# A nanobody against a Tenacibaculum Arm DNA-binding domain

The target was an Arm DNA-binding domain-containing protein from Tenacibaculum maritimum.

Target sequence (possibly one domain of the protein): MQGKIFLNTREGQQLKNGAYPLICELTGNGKQKSFSLKMKFLDEEWNYEKQEPKKDKAKILIVRRKKSLLDNLLIKSIDDPKITDHSHLL

Starting nanobody, numbered sequentially along the chain: QVQLVESVGGLVQPGDSLRLSCAASGPTFYRYVLAWFRQVPGKEREFVSHIEYDGSANYADSVEGRFTISRDSAKRTVYLQMNTLAPEDTAAYYCAARHYHGFGSRQEEEYESWGQGTLVTVSS

Predicted starting complex, target first:
């Protein structure tokens, strides 16, 4: 299973206030799952190179924690491909 | 959208090094992941290298250990350092752009924008 956390700038995903939602995408066994991480950022607030906020240290730490939790989920999925519980990311 | 311009290639000797650059421009250039492909005349275009948004790099087996991809985000530029060049490296080299939402694809169909290509010739 592979997973990725990123700011969803796909066409049509911009919210009314101009921000974009932070999402996680998981892929494996021909299936793809996508879900919101309940955060949003304006284009100018986001560091696309690092896929994290530019300046807000509290939000940077939150996003990094979510990335660490995703990494743990991916590691566990190596041992048991049926593990898909992503509740800790929410 | 993104526009891509490769540096001028060259004619070199076996064992030489050459560095290619690709400059990206456009209002949303930062939303794209850049890659290098190459094409020998009469053959299909093949993957050479890409660099993901987190800085991780991937290489085709034929160039791993000899080629290095890197980027300078301030200059909006991606580089391909080609060391220990051999005649089989002779090809047109293309810079390509894929939206960062994808998972590290080596398939040219995933790339939305392409440079014009630059010729690298390694004498035999």
């Amino acid at each position: 299973m592979q997973g990725k956390i990123f700011l969803n700038t796909r066409e049509g995903q911009q919210l009314k206030n101009g921000a974009y939602p932070l999402i996680c995408e998981l892929t494996g066994n021909g299936k793809q799952k996508s879900f919101s991480l309940k955060m949003k950022f304006l284009d100018e607030e986001w560091n696309y190179e690092k896929q994290e906020p530019k300046k807000d240290k509290a939000k940077i730490l939150i996003v990094r924690r979510k990335k660490s939790l995703l990494d743990n989920l991916l590691i566990k999925s190596i041992d048991d491909p049926k593990i898909t519980d992503h509740s800790h990311l929410l | 959208q993104v526009q891509l311009v490769e540096s001028v290639g060259g004619l070199v000797q076996p064992g030489d090094s050459l560095r290619l650059s690709c400059a990206a421009s456009g209002p949303t250039f930062y939303r794209y992941v850049l890659a290098w492909f190459r094409q020998v005349p009469g053959k299909e275009r093949e993957f050479v290298s890409h660099i993901e948004y987190d800085g991780s790099a991937n290489y085709a087996d034929s160039v791993e250990g000899r080629f290095t991809i890197s980027r300078d985000s301030a200059k909006r530029t991606v580089y391909l350092q080609m060391n220990t060049l051999a005649p089989e490296d002779t090809a047109a080299y293309y810079c390509a752009a894929r939206h960062y939402h994808g998972f590290g694809s080596r398939q040219e169909e995933e790339y939305e924008s392409w440079g014009q290509g630059t010729l690298v010739t390694v004498s035999s």

All structures and binding outcomes described here were predicted by computation, not measured.

## CDR1 and CDR3 near the target's Thr9

The first candidate, Arg31Thr in the binder's CDR1, gave a predicted loss against the starting design. Arg31 had formed a salt bridge with the target's Asp43 and rested against its Thr9 and Tyr48. Threonine is short and uncharged, so it probably could not replace that link. The complex could not be modelled with confidence, leaving its new contacts unknown.

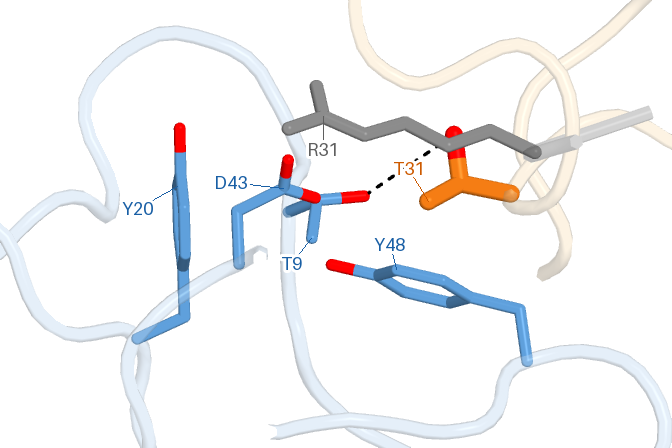
Arg31Thr, with the old side chain in gray, the new one in orange and target residues, including Asp43 and Tyr48, in blue. Each close-up shows one of several predicted models, with close polar atoms joined by dashes; only those that persist from model to model count as bonds in the text.

His101Arg, in CDR3, also brought a predicted loss. The histidine had touched the target's Phe6, Thr9 and Arg10, hydrogen bonding to Thr9 and the Leu7 backbone. No reliable arrangement emerged for the variant. Arginine may have been too long for those bonds, and it would have brought positive charge near the target's Arg10.

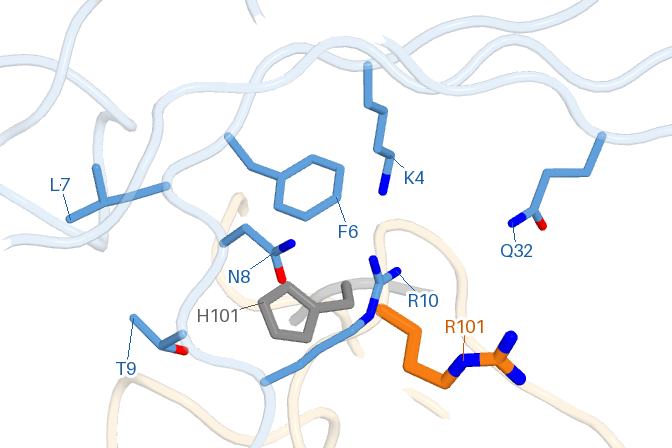
His101Arg beside the target's Phe6, Leu7, Thr9 and Arg10.

## CDR2 and CDR3 around the target's Lys4

Tyr53Asp + Tyr100Asn + Gly102Ala produced a predicted loss. In CDR2, Tyr53 had lain against the target's Lys4 and Gln51. In CDR3, Tyr100 had touched the target's Phe6, Tyr48 and Gln51 and hydrogen bonded to its Leu7 backbone and Thr9, while the backbones of Tyr100 and Gly102 both bonded to its Lys4. Removing aromatic surface or restricting a flexible glycine could each have hurt, but the placement was uncertain and no single substitution could be blamed.

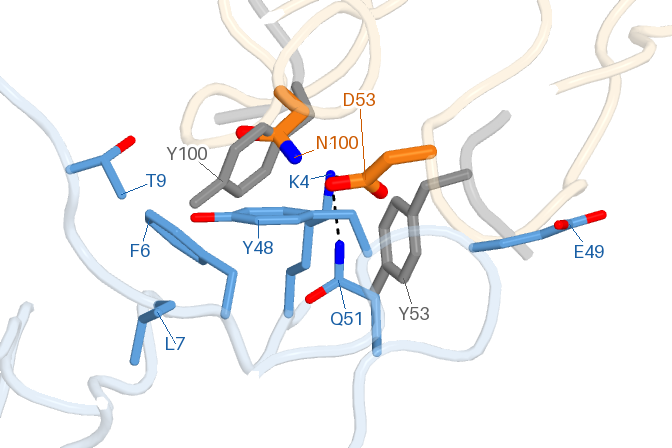
Tyr100Asn and Tyr53Asp with the target's Lys4, Phe6, Tyr48 and Gln51.

Tyr53Pro left predicted binding essentially unchanged and was not kept. Proline removed the aromatic ring that had met the target's Lys4 and Gln51, suggesting that this ring was dispensable. The variant's position on the target was unresolved, however, so the inference was weak.

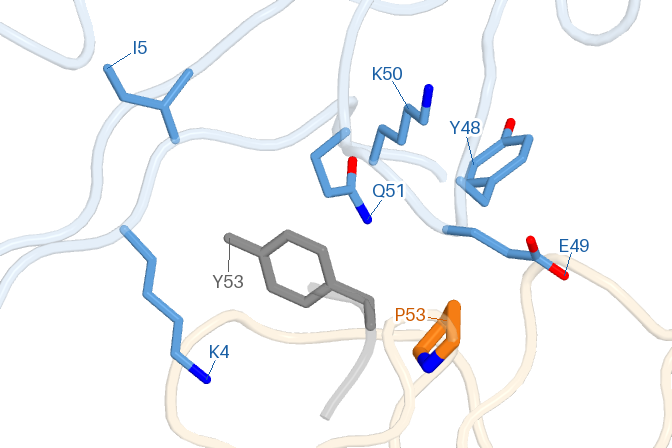
Tyr53Pro near the target's Lys4, Tyr48 and Gln51.

With Phe103Ile, the result was a predicted loss. This CDR3 phenylalanine had spread across the target's Gln2, Gly3, Lys4, Glu25 and Thr27, all in strands. Glycine has no side chain and can leave room for a flat ring to lie close to a strand. Branched isoleucine, though also hydrophobic, probably fitted less well, and no dependable complex was obtained.

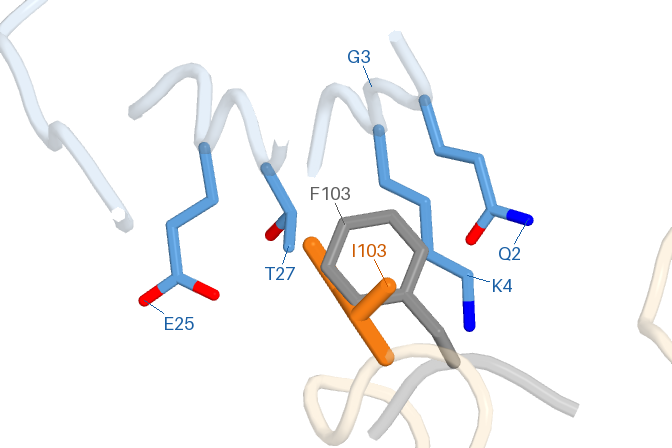
Phe103Ile at the target's Gln2, Gly3, Lys4, Glu25 and Thr27.

Tyr53Arg led to a predicted loss. It put a positive side chain where tyrosine had touched the target's Gln51 and positively charged Lys4. Repulsion was a plausible cause, although the model was too uncertain to show it.

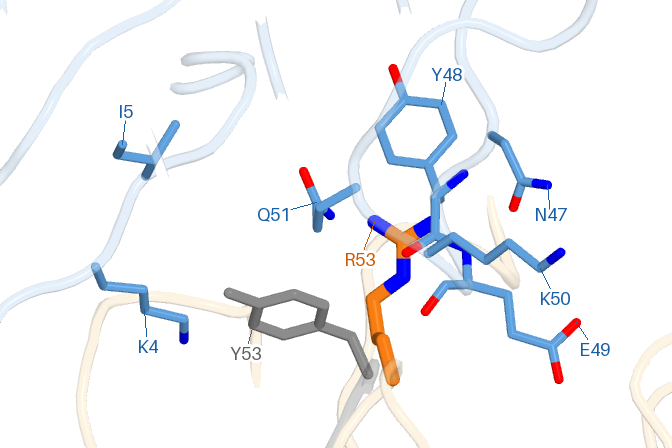
Tyr53Arg laid onto the earlier design's pose, near the target's Lys4, Glu49 and Gln51.

For Phe103Asn, the prediction was a loss, again without a trustworthy placement. A small polar amide could hardly cover the patch around the target's Gly3 as the ring had. Together with the isoleucine result, this suggested that the site favored a broad, flat side chain.

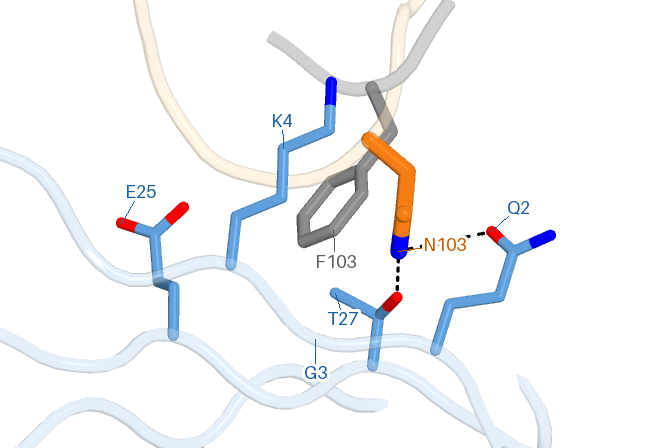
Phe103Asn facing the target's Gly3, Lys4, Glu25 and Thr27.

## CDR1 beside the target's Asp43

Tyr30His gave a predicted gain and became the current lead. Tyr30 had hydrogen bonded to the target's Asp43 and leaned on both that residue and Tyr48. The smaller histidine ring kept only the Tyr48 contact, and the binder's framework Arg71 stopped pressing against the target's Glu49. Since contacts were only lost, they did not explain the gain.

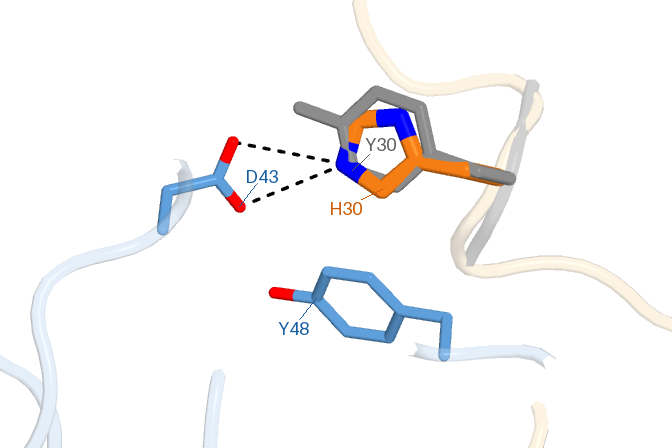
Tyr30His next to the target's Asp43 and Tyr48.

## The CDR2 and CDR3 face

On this new background, Glu52Tyr in CDR2 caused a large predicted loss. Glu52 had made no consistent contact with the target, and the tyrosine variant could not be positioned reliably. The contacts offered no explanation.

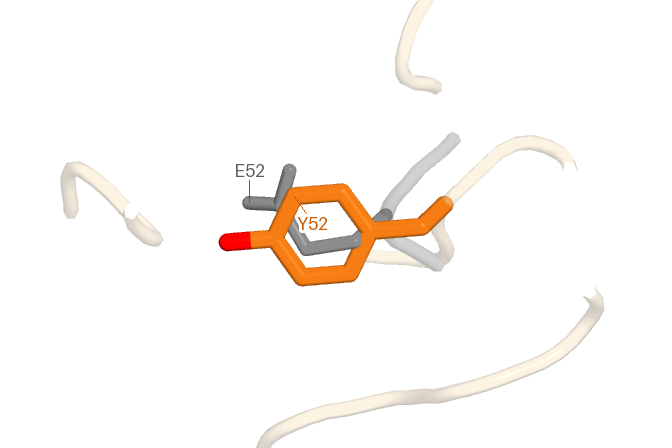
Glu52Tyr laid onto the earlier design's pose, with no target residue close enough to draw.

His99Asp likewise gave a large predicted loss. This CDR3 histidine had only grazed the target's Thr9, so there was little direct contact to lose. The added negative charge might have disturbed the loop in this sequence context, but there was no credible complex in which to check.

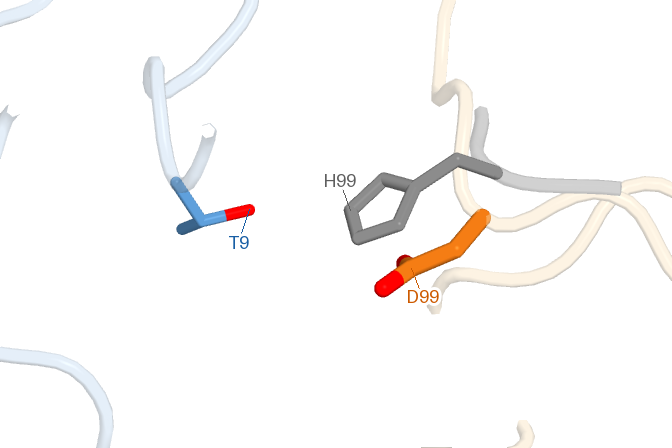
His99Asp laid onto the earlier design's pose, beside the target's Thr9.

His101Glu resulted in a large predicted loss, with the binding geometry unresolved. In the current lead, His101 lay against the target's Phe6, Thr9 and Arg10 and hydrogen bonded to Thr9 and its backbone. Glutamate might seem a good partner for that arginine, but a carboxylate cannot donate hydrogen bonds and is costly to bury beside an aromatic ring.

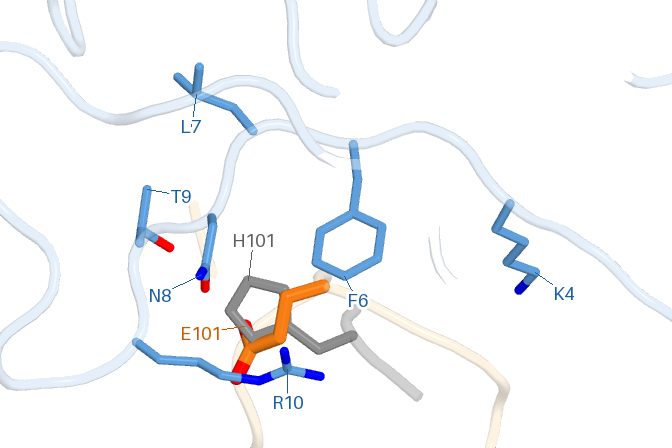
His101Glu among the target's Phe6, Thr9 and Arg10.

His101Gln came out as a predicted loss, though a smaller one than with glutamate. Glutamine is neutral and can both donate and accept hydrogen bonds, which may have made it less disruptive. Its placement remained doubtful, and with these neighbors it apparently could not replace histidine at the target's Phe6 and Thr9.

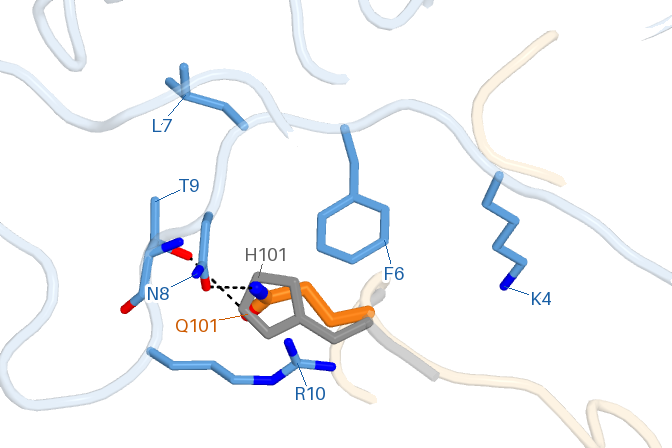
His101Gln near the target's Phe6, Thr9 and Arg10.

Tyr53Ser yielded a predicted loss. Serine has much less reach than the tyrosine that had touched the target's Lys4 and Gln51, and no convincing complex was found. Lost ring contact alone was a poor explanation, given that proline had been tolerated in the starting design.

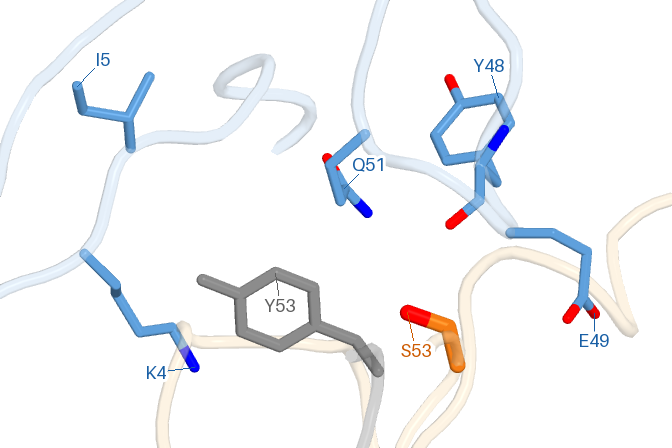
Tyr53Ser laid onto the earlier design's pose, near the target's Lys4, Tyr48 and Gln51.

Glu52Tyr + His99Asp + His101Gln delivered a predicted gain and became the current lead, although each substitution alone had been a predicted loss. Tyr52 now reached the target's Lys4, where an aromatic ring can lie along the lysine's hydrocarbon stem. Asp99 hydrogen bonded to the target's Thr9 through both backbone and side chain. Gln101 kept the contact with the target's Phe6 but gave up histidine's links to Thr9 and Arg10.

Elsewhere, the binder's His30 regained contact with the target's Asp43, and Arg31 touched and hydrogen bonded to the target's Tyr20. The binder's Arg98 no longer sat near the like-charged target Lys4, while its Tyr53 left the target's Gln51 and its framework Ser73 lost a hydrogen bond to the target's Glu49. The loops seemed to have resettled, with Asp99 taking over the bonding to Thr9 from position 101. Such a handover could explain why the substitutions depended on one another, but the gain belonged to the set.

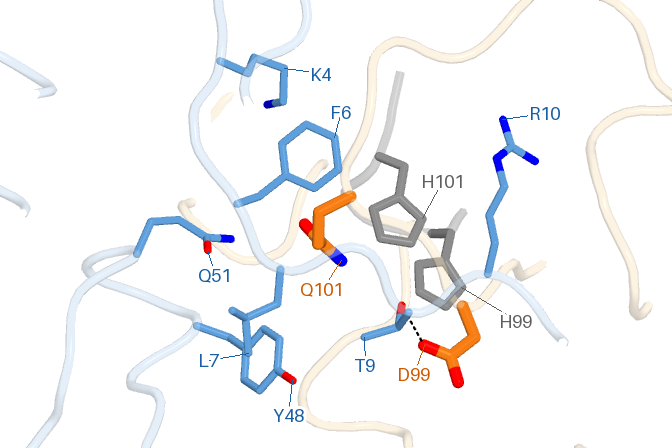
His101Gln and His99Asp with the target's Lys4, Phe6, Thr9 and Arg10.

His30Lys + Tyr52Gln + Gln101Phe brought a large predicted loss. In the current lead, His30 hydrogen bonded to the target's Asp43 and touched its Tyr48, Tyr52 met its Lys4, and Gln101 met its Phe6. Lysine near an aspartate and phenylalanine near another aromatic ring both look reasonable in isolation, yet the combination could not be placed with any certainty. The responsible substitution could not be singled out.

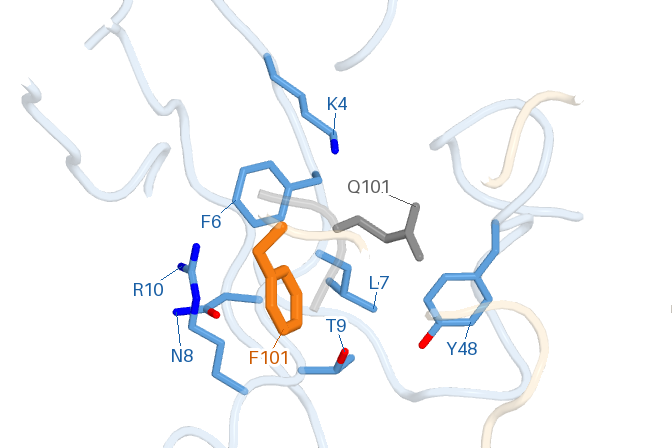
Gln101Phe beside the target's Lys4, Phe6 and Thr9.

Tyr53Ser, now made on the current lead, gave a predicted gain and was carried forward. In this background, Tyr53 had rested on the target's Tyr48 and Glu49. Serine stayed against that tyrosine and hydrogen bonded to its backbone and to the target's Gln51, while the binder's Arg31 lost some close contact with the target's Tyr20. With Tyr52 now covering the target's Lys4, position 53 was probably free to fit a small hydroxyl against this loop. That could explain why the same substitution had given the opposite result earlier.

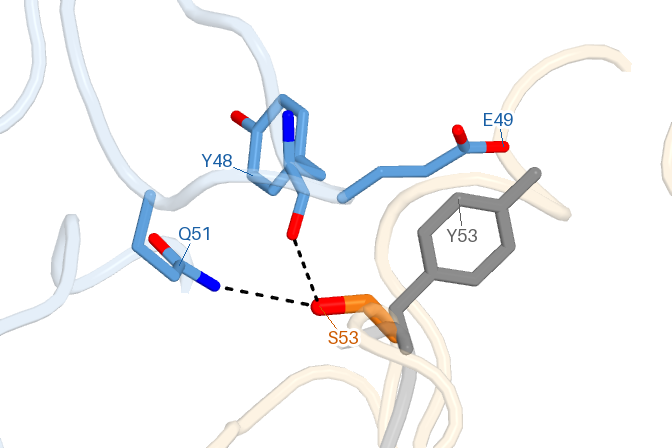
Tyr53Ser against the target's Tyr48, Glu49 and Gln51.

## Along the CDR3 loop

Tyr100Thr produced a large predicted loss. By this stage, Tyr100 occupied a different site from its starting one, among the target's Phe6, Asn8, Arg10, Ile23 and Glu25, with a hydrogen bond to Glu25. Threonine retained only the Arg10 contact. It has a hydroxyl too, but evidently lacked the reach and surface to fill this site. A restored hydrogen bond between the binder's Ser73 and the target's Glu49 did not compensate.

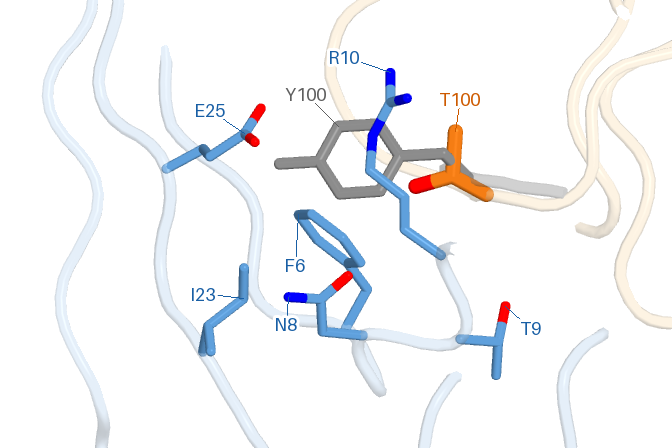
Tyr100Thr with the target's Phe6, Asn8, Arg10, Ile23 and Glu25.

Phe103Pro was a large predicted loss as well. Phenylalanine had covered its strand patch and made a backbone hydrogen bond to the target's Glu25. Proline, which has no backbone NH to donate, lost that bond and touched only the target's Lys4 and Glu25. Hydrogen bonds from the binder's Asp99 side chain to the target's Thr9 and from Tyr100 to the target's Glu25 also disappeared, suggesting a wider disturbance of CDR3. The binder's Arg98 moved away from the like-charged target Arg10, but any relief was insufficient.

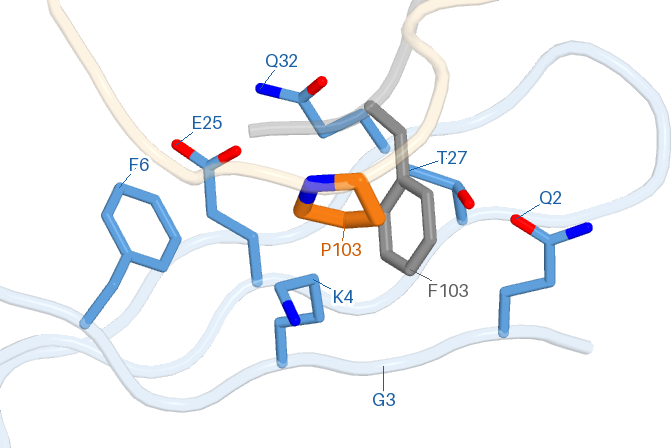
Phe103Pro over the target's Gly3, Lys4, Glu25 and Thr27.

Glu108Pro made no appreciable difference to predicted binding, and the current lead was retained. Neither glutamate nor proline at this CDR3 position kept up contact with the target, which probably explained why so drastic a chemical change was tolerated.

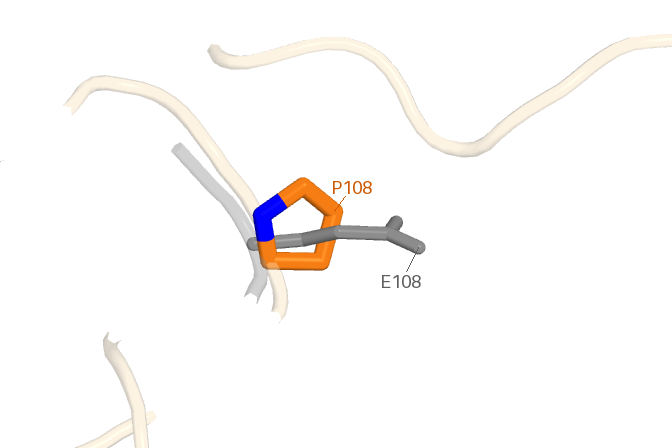
Glu108Pro, with no target residue near enough to be shown.

## The whole interface

The best design carried Tyr30His + Glu52Tyr + Tyr53Ser + His99Asp + His101Gln. It showed a large predicted gain over the starting nanobody, and its interface was modelled with confidence.

Final sequence: QVQLVESVGGLVQPGDSLRLSCAASGPTFHRYVLAWFRQVPGKEREFVSHIYSDGSANYADSVEGRFTISRDSAKRTVYLQMNTLAPEDTAAYYCAARDYQGFGSRQEEEYESWGQGTLVTVSS

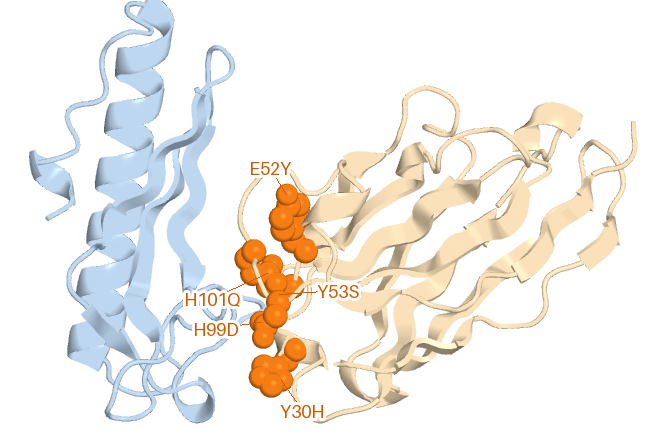
The final complex, with the target in pale blue, the binder in pale orange and side chains that differ from the start as orange spheres.

The predictions favored aromatic side chains in the binder's CDR3 against the target's strands. Phe103 lay across the patch around the target's Gly3 and offered a backbone hydrogen bond to its Glu25. Tyr100 filled the site lined by the target's Phe6, Arg10 and Ile23 and also bonded to its Glu25. Every smaller replacement tried alone at either position was a predicted loss.

In CDR1, the predictions favored histidine at position 30 and the long, positive Arg31, both meeting the target's Asp43 and Tyr48. Elsewhere, the preferences depended on context. Tyr52 against the target's Lys4, Asp99 bonding to its Thr9 and neutral Gln101 against its Phe6 were favored as a group. Only with that group present was a small hydroxyl at position 53 favored, bonding to the target's Tyr48 backbone and Gln51.

The predictions argued against shortening the binder's Arg31, shrinking Tyr100 or Phe103, placing arginine at position 53 or either charge at position 101, and introducing Tyr52, Asp99 or Gln101 singly.